Notes on binder mutations at the tyrosine-flanked edge strand of YbgC

The most distinctive feature of this site is a tyrosine, the first of two in a row, where a loop of the target leads into a helix. The target is the acyl-CoA thioester hydrolase YbgC from Alphaproteobacteria, and the binder is a minibinder of 82 residues. The effects described here are what a structure prediction model expects, and real binding may differ.

Target sequence: MTNRAPEHLHLVRVYYEDTDAGGVVYYSNYLGFAERARAELLRDSGIDQRTLLAKRGLMFAVRRCEAEYLKPGRLDDMLEVYSRCLEVKGASFLLEQLVKCTGETLVEMKVRLVCMKVDGRPTRLPEKLRKSLDGLLHAR
Starting binder sequence: GSDGKYKLRFERKDGTVRIIIEDVTDLKPVIKALKKAEKKYQKLVKENLDNPEKLKQIEKDYNELLEPGRTLEDLKEFVKKF

A model of the two together, with the target as the first chain:
């Protein structure tokens, strides 16, 4: 058992394509960085999203994404996307995702994801994911 | 949802920007559309720095994207308008 809130880390280098003419990252790109981080979290939890869809007809939808932009990220920054689990329900889970650079928090996000069948109905989280999320849950 | 509708809200407080997106199955088209709208807005502001009345209209048009019930088509229409 661990005494610390576990979190998942995903690294992103900022390139020209991520920035405006002044070298500042577009707000919308942080949502993409966070989506990549979630995909890697799912992969590390044993979830192959392509296989999940093809074999079980399941996918994850974003019920709510809330992003607060505190400080700008800039060209060539190495961003650290930290993800931790705040809550696990039967069909959904809530993540906090923080984008940091050199110890400073640039963006704070909260994202609620729902496991859904292709017909749009919510369904129970895959057991592998639930177990992995339980190991990430304990943060305040 | 399944018809591409989502709720989008921008907020400003204490110098920060906040974006809230709800009821989205796939974020990728929304992220792409938001980026295009953001690029267009910044270009329009830069091109009209010496025209206060035009800047007011540009700001109004961009802020209308904050209304509930917006869709991907609403974002695309903003980009096409100018």

That tyrosine is Tyr26 of the target, followed by Tyr27. In the starting model, the binder's first helix lies over both and over the target helix beyond them, with Lys35 and Glu38 of the binder hydrogen-bonding there. The binder's second strand runs along the target strand from Ala61 to Tyr69, joined by backbone hydrogen bonds. Beside that pairing, the binder's Arg18 forms a salt bridge with the target's Glu66, and its Glu22 with the target's Arg64. Each mutant below is compared with the running best, which at first is the starting design.

When I31W/L34K is applied to helix 1, contact with the target should weaken greatly. In the running best, the binder's Ile31 rests against the target's Ser28 and Leu31, and its Leu34 touches the same pair lightly. The mutant gives no reliable placement, so its new contacts cannot be read. One possible reason is that lysine brings a charge to a largely nonpolar contact. The starting design remains the running best.

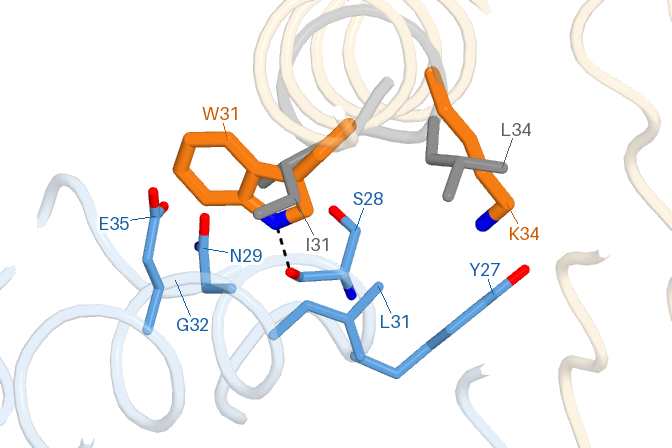
Close-up of I31W/L34K, with the old side chains gray, the new ones orange and target residues including Ser28, Leu31 and Glu35 blue. Each close-up shows one of several predicted models, with close polar atoms joined by dashes; some don't hold up in repeat predictions, and the text doesn't count them.

The V24L/K39R mutant is predicted to bind the target worse. Val24, in the loop after strand 2, shares a backbone hydrogen bond with the target's Val62, while the binder's Lys39 lies against the target's Tyr26. K39R keeps the positive charge, so the larger leucine may be the harder change to absorb, but the pose is too uncertain to show which mutation matters. The running best is unchanged.

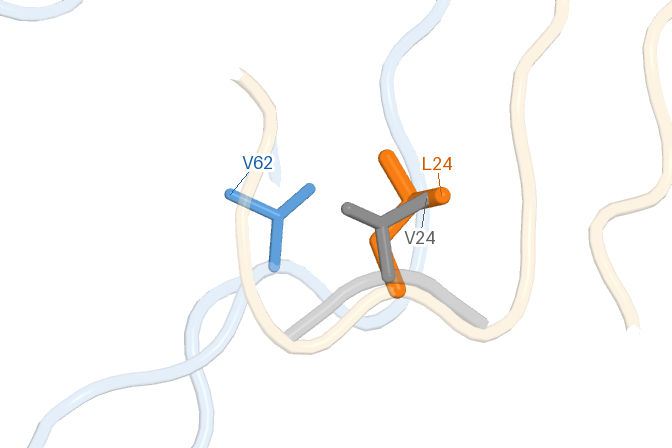
Close-up of V24L, with the target's Val62 drawn.

Our model estimates that I21N/E22K greatly diminishes binding. Both residues are in strand 2 of the binder: Ile21 pairs through its backbone with the target's Cys65, and Glu22 forms a salt bridge with the target's Arg64. Lysine at 22 would set positive charge against positive charge, a likely source of the loss, though I21N changes at the same time and no trustworthy pose separates them. The mutant is not carried forward.

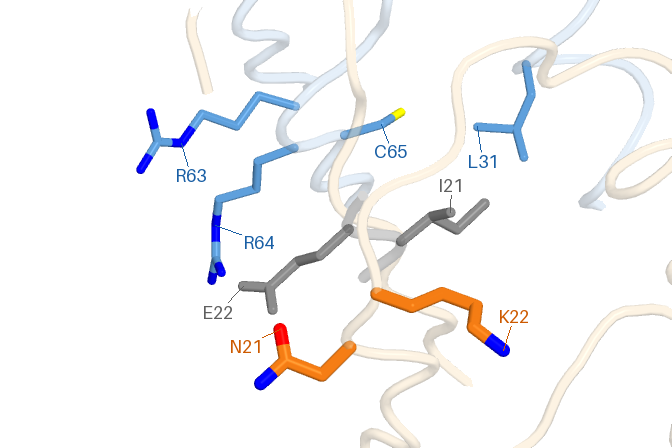
Close-up of I21N/E22K, laid onto the earlier design's pose, with the target's Leu31, Arg63, Arg64 and Cys65 drawn.

When I19E/L34F is applied, contact with the target should weaken greatly. Ile19, in the middle of the binder's strand 2, pairs with the backbone of the target's Ala67 and rests its side chain on the target's Tyr69. Glutamate would put a charge where a nonpolar side chain had been, which probably costs binding. Leu34, which only grazes the target's helix, becomes a bulkier phenylalanine. The mutant's interface is not modelled with confidence, and the starting design stays the running best.

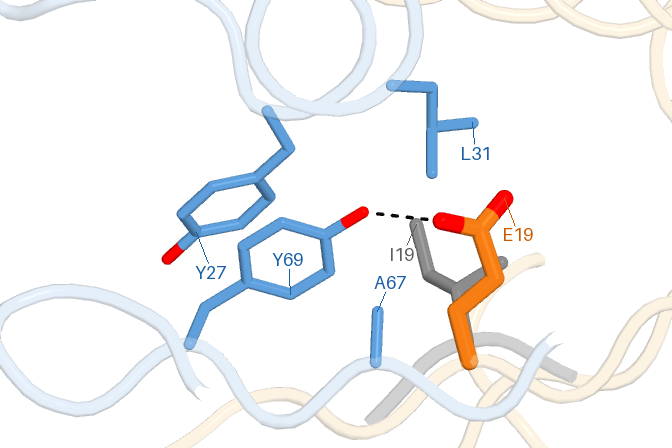
Close-up of I19E, with the target's Tyr27, Leu31, Ala67 and Tyr69 drawn.

The T16I/Q42D mutant is predicted to bind the target better, and it becomes the running best. At the start of the binder's strand 2, Thr16 makes only light contact with the target; Ile16 settles against the target's Leu70, a match of nonpolar surfaces that may help. On helix 1, Gln42 had only brushed the target's Asp20 and Tyr26. Asp42 now lies against Asp20 and Ala21 and hydrogen-bonds to the backbone of Ala21, despite the like charge of Asp20. The binder's Val17 loses its contact with the target's Tyr69. The gain belongs to the pair, not to either mutation alone.

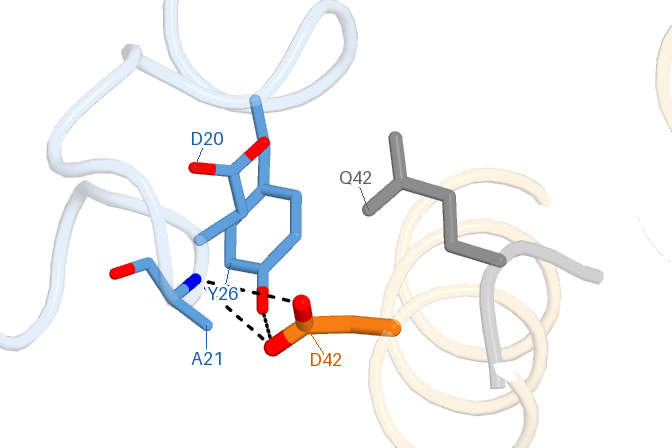
Close-up of Q42D, with the target's Asp20, Ala21 and Tyr26 drawn.

Our model estimates that V24A/T25R boosts binding, so this mutant replaces the running best. Both positions are in the binder's loop between strand 2 and helix 1. Ala24 gives up the valine side chain's contact with the target's Val62 but keeps the backbone hydrogen bond there. Thr25 had touched the target's Phe60 and Ala61 only lightly, whereas Arg25 lies along the target's Met59. The longer side chain's added reach may account for some of the gain, but the two mutations are not separated.

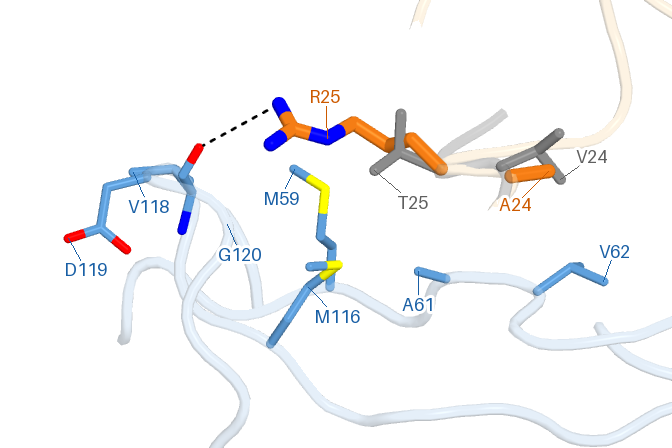
Close-up of V24A/T25R, with target residues including Met59, Ala61, Val62 and Met116 drawn.

When I16T/D42F is applied, contact with the target should weaken. Thr16, the starting residue, still meets the target's Leu70 but no longer its Glu68. Phe42 keeps a contact with the target's Tyr26, but the hydrogen bonds that Asp42 made to Tyr26 and to the backbone of Ala21 are gone. Phenylalanine has no polar group in its side chain to replace them, a plausible part of the loss. Ile16 and Asp42 stay in the running best.

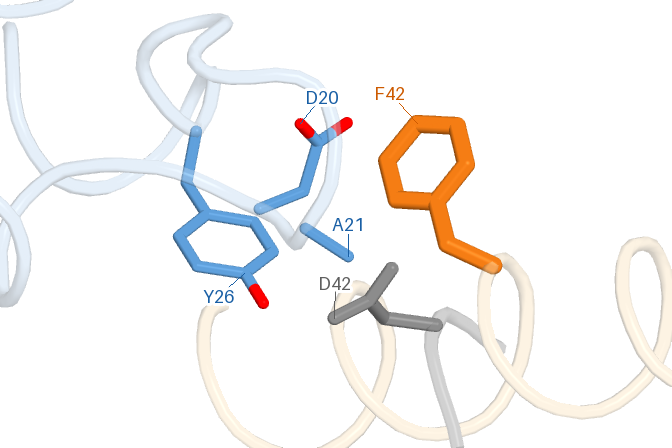
Close-up of D42F, with the target's Asp20, Ala21 and Tyr26 drawn.

The E22L/A24L mutant is predicted to bind the target far worse. Leu22 still lies against the target's Arg64, but with no charge it cannot keep the salt bridge that Glu22 made, and this may be one cause. At Leu24 the backbone hydrogen bond shifts from the target's Val62 to its Arg63, and the neighboring Asp23 of the binder loses its own salt bridge with Arg63. The running best keeps Glu22 and Ala24.

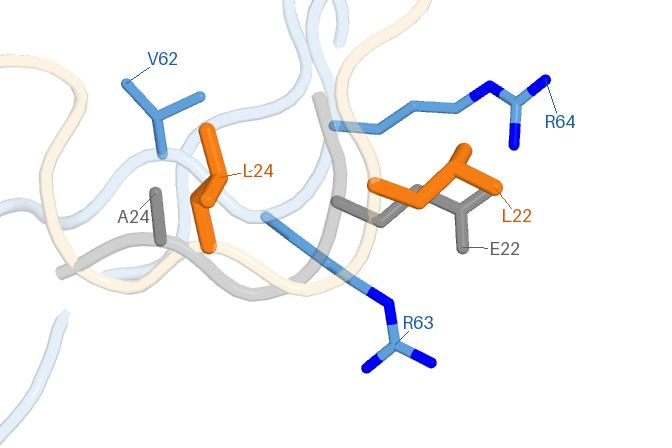
Close-up of E22L/A24L, with the target's Val62, Arg63 and Arg64 drawn.

Our model estimates that I19L/G69A boosts binding, and the mutant becomes the running best. Leu19 keeps the strand pairing with the target's Ala67, but its side chain leaves the target's Tyr69 and meets Leu31 instead. That exchange of one nonpolar neighbor for another does not clearly explain a gain. Residue 69 is in a distant loop of the binder and has no steady contact with the target as either glycine or alanine, so its share is unknown.

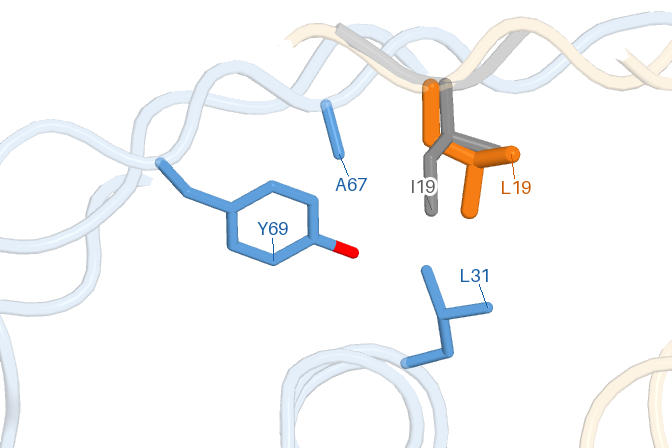
Close-up of I19L, with the target's Leu31, Ala67 and Tyr69 drawn.

When L34R/K35V is applied, contact with the target should weaken greatly. The binder's Lys35 hydrogen-bonds to the target's Asn29, which valine, with its nonpolar side chain, cannot do; that may contribute. Next to it, L34R brings a positive charge to a position that lightly touches the target's Ser28 and Leu31. The predicted pose is too unsure for new contacts to be named, and the running best stands.

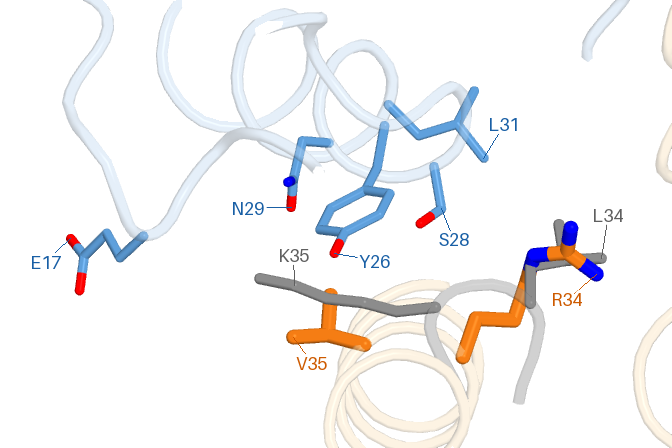
Close-up of L34R/K35V, with target residues including Tyr26, Ser28, Asn29 and Leu31 drawn.

The E11S/P68S mutant is predicted to bind the target better and is carried forward as the running best. Neither Glu11, in the binder's first strand, nor Pro68, at the end of its second helix, has a steady contact with the target, and neither serine gains one. Elsewhere, the binder's Leu34 and Lys35 now meet the target's Ser28 and its Lys46 meets Ala21, while Leu19 and Ile31 lose contacts. These small shifts do not explain the improvement.

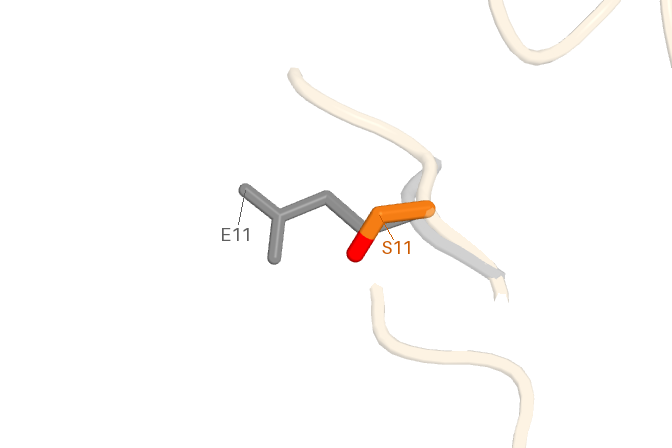
Close-up of E11S, with no target residue close enough to be drawn.

Our model estimates that I16V/E38Y greatly diminishes binding. Val16 still rests on the target's Leu70, so the visible change is at 38. There, on helix 1, Glu38 lies against the target's Tyr26 and Tyr27 and hydrogen-bonds to Ser28 and to the backbone of Tyr27 and Ser28. Tyr38 turns to Asp20 and Tyr26 instead. Losing the carboxylate's hydrogen bonds probably hurts, and the mutant is set aside.

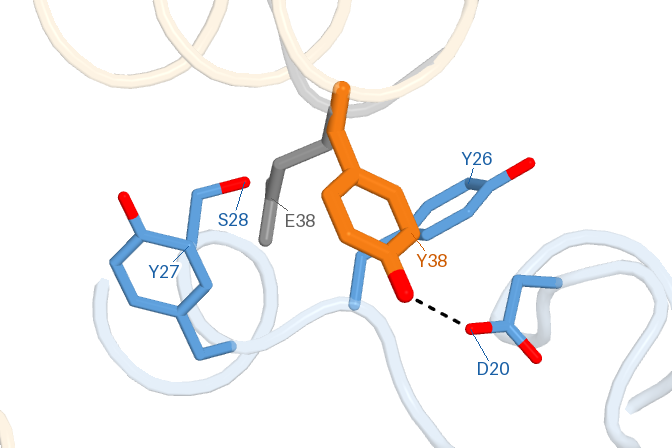
Close-up of E38Y, with the target's Asp20, Tyr26, Tyr27 and Ser28 drawn.

When L27W/K46H is applied, contact with the target should weaken greatly. At the start of helix 1, Leu27 rests on the target's Val62 and Cys65; Trp27 keeps both and adds Leu31 and Glu35. Yet the binder's Arg25 loses its backbone hydrogen bond with Val62, and Leu34 leaves Ser28. The bulk of tryptophan may disturb its surroundings. His46 also drops the contact Lys46 made with the target's Ala21. The running best keeps Leu27 and Lys46.

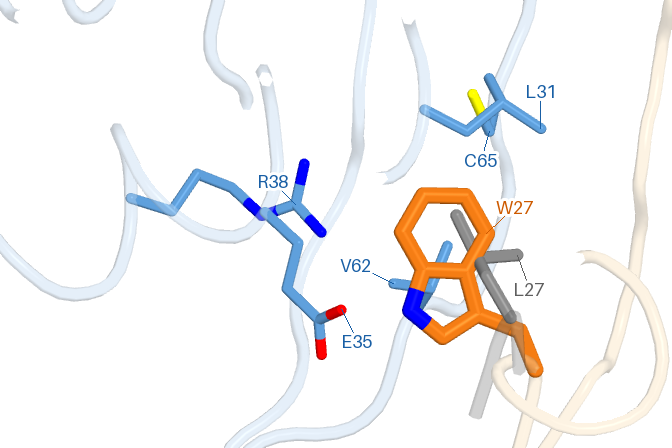
Close-up of L27W, with target residues including Leu31, Glu35, Val62 and Cys65 drawn.

The R25M/E38P mutant is predicted to bind the target far worse. Met25 moves from the target's Ala61 to its Met116 and loses the backbone hydrogen bond with Val62. Pro38 keeps only a faint contact with the target's Tyr26, and all of Glu38's hydrogen bonds vanish. Proline tends to break helices, which may add to the damage, although the backbone of the binder's Ile31, Leu34 and Lys35 gains hydrogen bonds to Ser28. Arg25 and Glu38 remain.

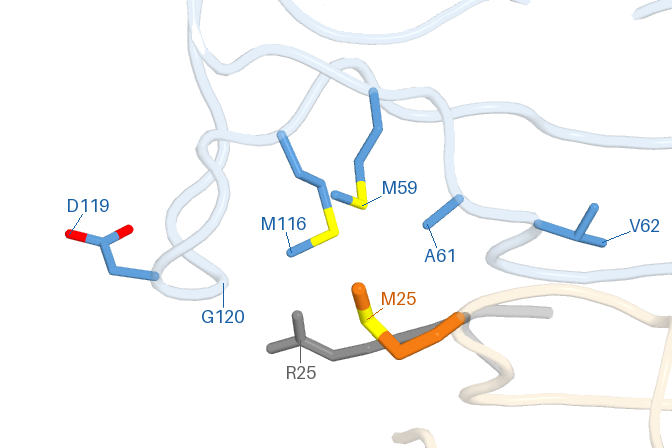
Close-up of R25M, with target residues including Met59, Ala61, Val62 and Met116 drawn.

Our model estimates that K35F/E38R greatly diminishes binding. Phe35 still lies against the target's Tyr26 but loses Ser28 and the hydrogen bond to Asn29. Arg38 forms a salt bridge with the target's Asp20, yet gives up Glu38's hydrogen bonds to the start of the target helix. The new charge pair apparently does not make up for the polar contacts lost at the two positions. The running best is unchanged.

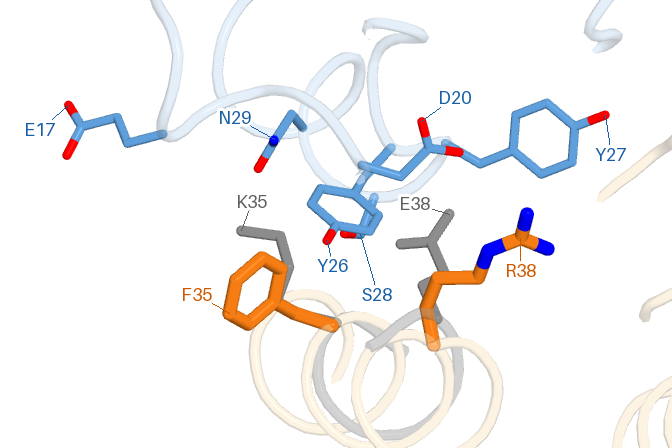
Close-up of K35F/E38R, with target residues including Asp20, Tyr26, Ser28 and Asn29 drawn.

When I31L/E38T is applied, contact with the target should weaken greatly. Leu31 of the binder still meets the target's Leu31 and adds Ser28, so that contact gives no sign of harm. Thr38 keeps Tyr26 but none of the hydrogen bonds to Tyr27 and Ser28, perhaps because its side chain is shorter than glutamate's. The binder's Arg25 also loses its backbone bond with Val62. The mutant is not kept.

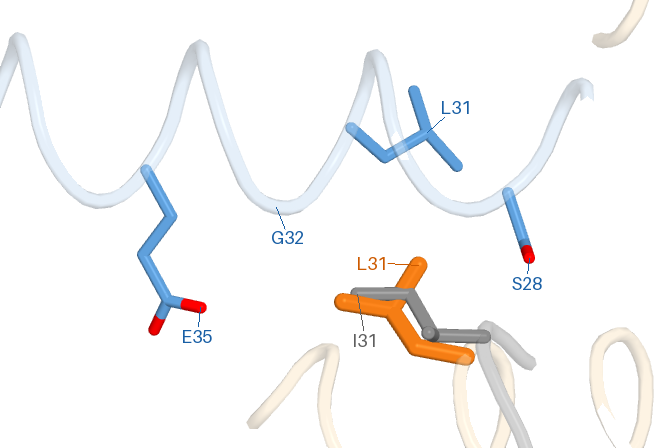
Close-up of I31L, with the target's Ser28, Leu31, Gly32 and Glu35 drawn.

The L19I/D42F mutant is predicted to bind the target worse. Ile19, the starting residue, keeps the backbone pairing with the target's Ala67 and regains Tyr69. Phe42 still lies against the target's Asp20 and Tyr26 but loses the hydrogen bonds Asp42 made to Tyr26 and to the backbone of Ala21. That loss of polar contact is a likely contributor, though L19I cannot be excluded. Leu19 and Asp42 are retained.

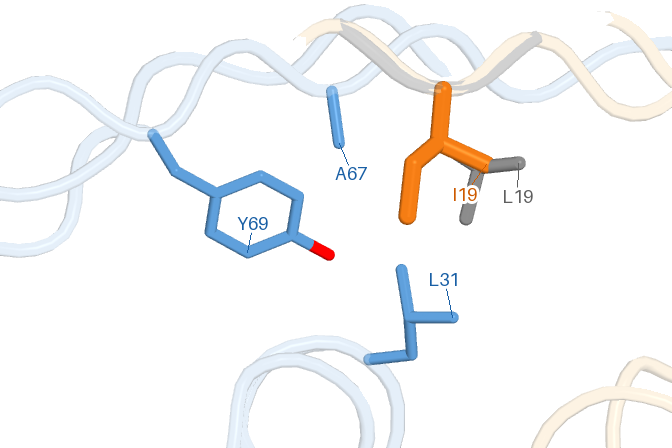
Close-up of L19I, with the target's Leu31, Ala67 and Tyr69 drawn.

The overall best is therefore the E11S/P68S mutant, which also carries T16I, Q42D, V24A, T25R, I19L and G69A. It is predicted to bind far better than the starting design.

Final binder sequence: GSDGKYKLRFSRKDGIVRLIIEDARDLKPVIKALKKAEKKYDKLVKENLDNPEKLKQIEKDYNELLESARTLEDLKEFVKKF

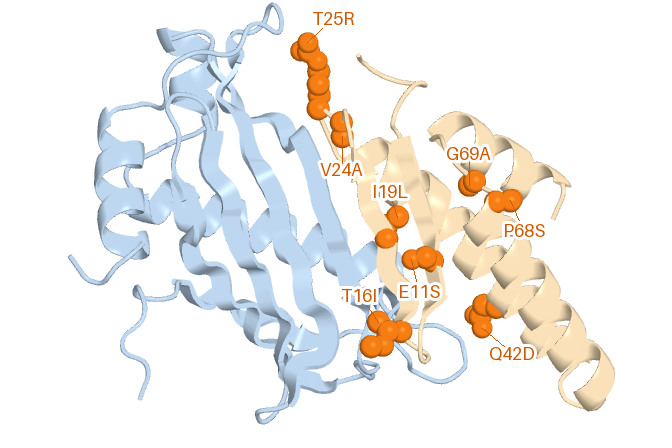
The whole final complex, with the target pale blue, the binder pale orange and the side chains that differ from the start shown as orange spheres.

What this target wants, as far as the predictions show, is a strand that pairs with its exposed edge and a helix that offers polar groups to Tyr26, Tyr27 and Ser28. On the binder's strand, they favor a nonpolar residue at 16 against Leu70, an aliphatic one at 19, and glutamate at 22 facing Arg64; lysine and leucine at 22 both appear in much weaker mutants. Arg18, between Glu66 and Glu68, looks well matched but is never varied. In the loop, the predictions favor a small residue at 24, since leucine there accompanies a loss twice, and arginine at 25. On the helix, the clearest preference is glutamate at 38: tyrosine, proline, arginine and threonine all come with large predicted losses. Lysine suits 35, next to Asn29, and aspartate suits 42, where phenylalanine twice accompanies a weaker prediction. Leucine at 27, isoleucine at 31 and leucine at 34 are best left nonpolar and close to their present size. The things to avoid are charge at 19 or 34, positive charge at 22, and the loss of hydrogen-bonding groups at 35, 38 and 42. Because every mutant combines two mutations, these remain preferences of position, not measured contributions, and the benefit seen with changes far from the target, at 11, 68 and 69, is unexplained.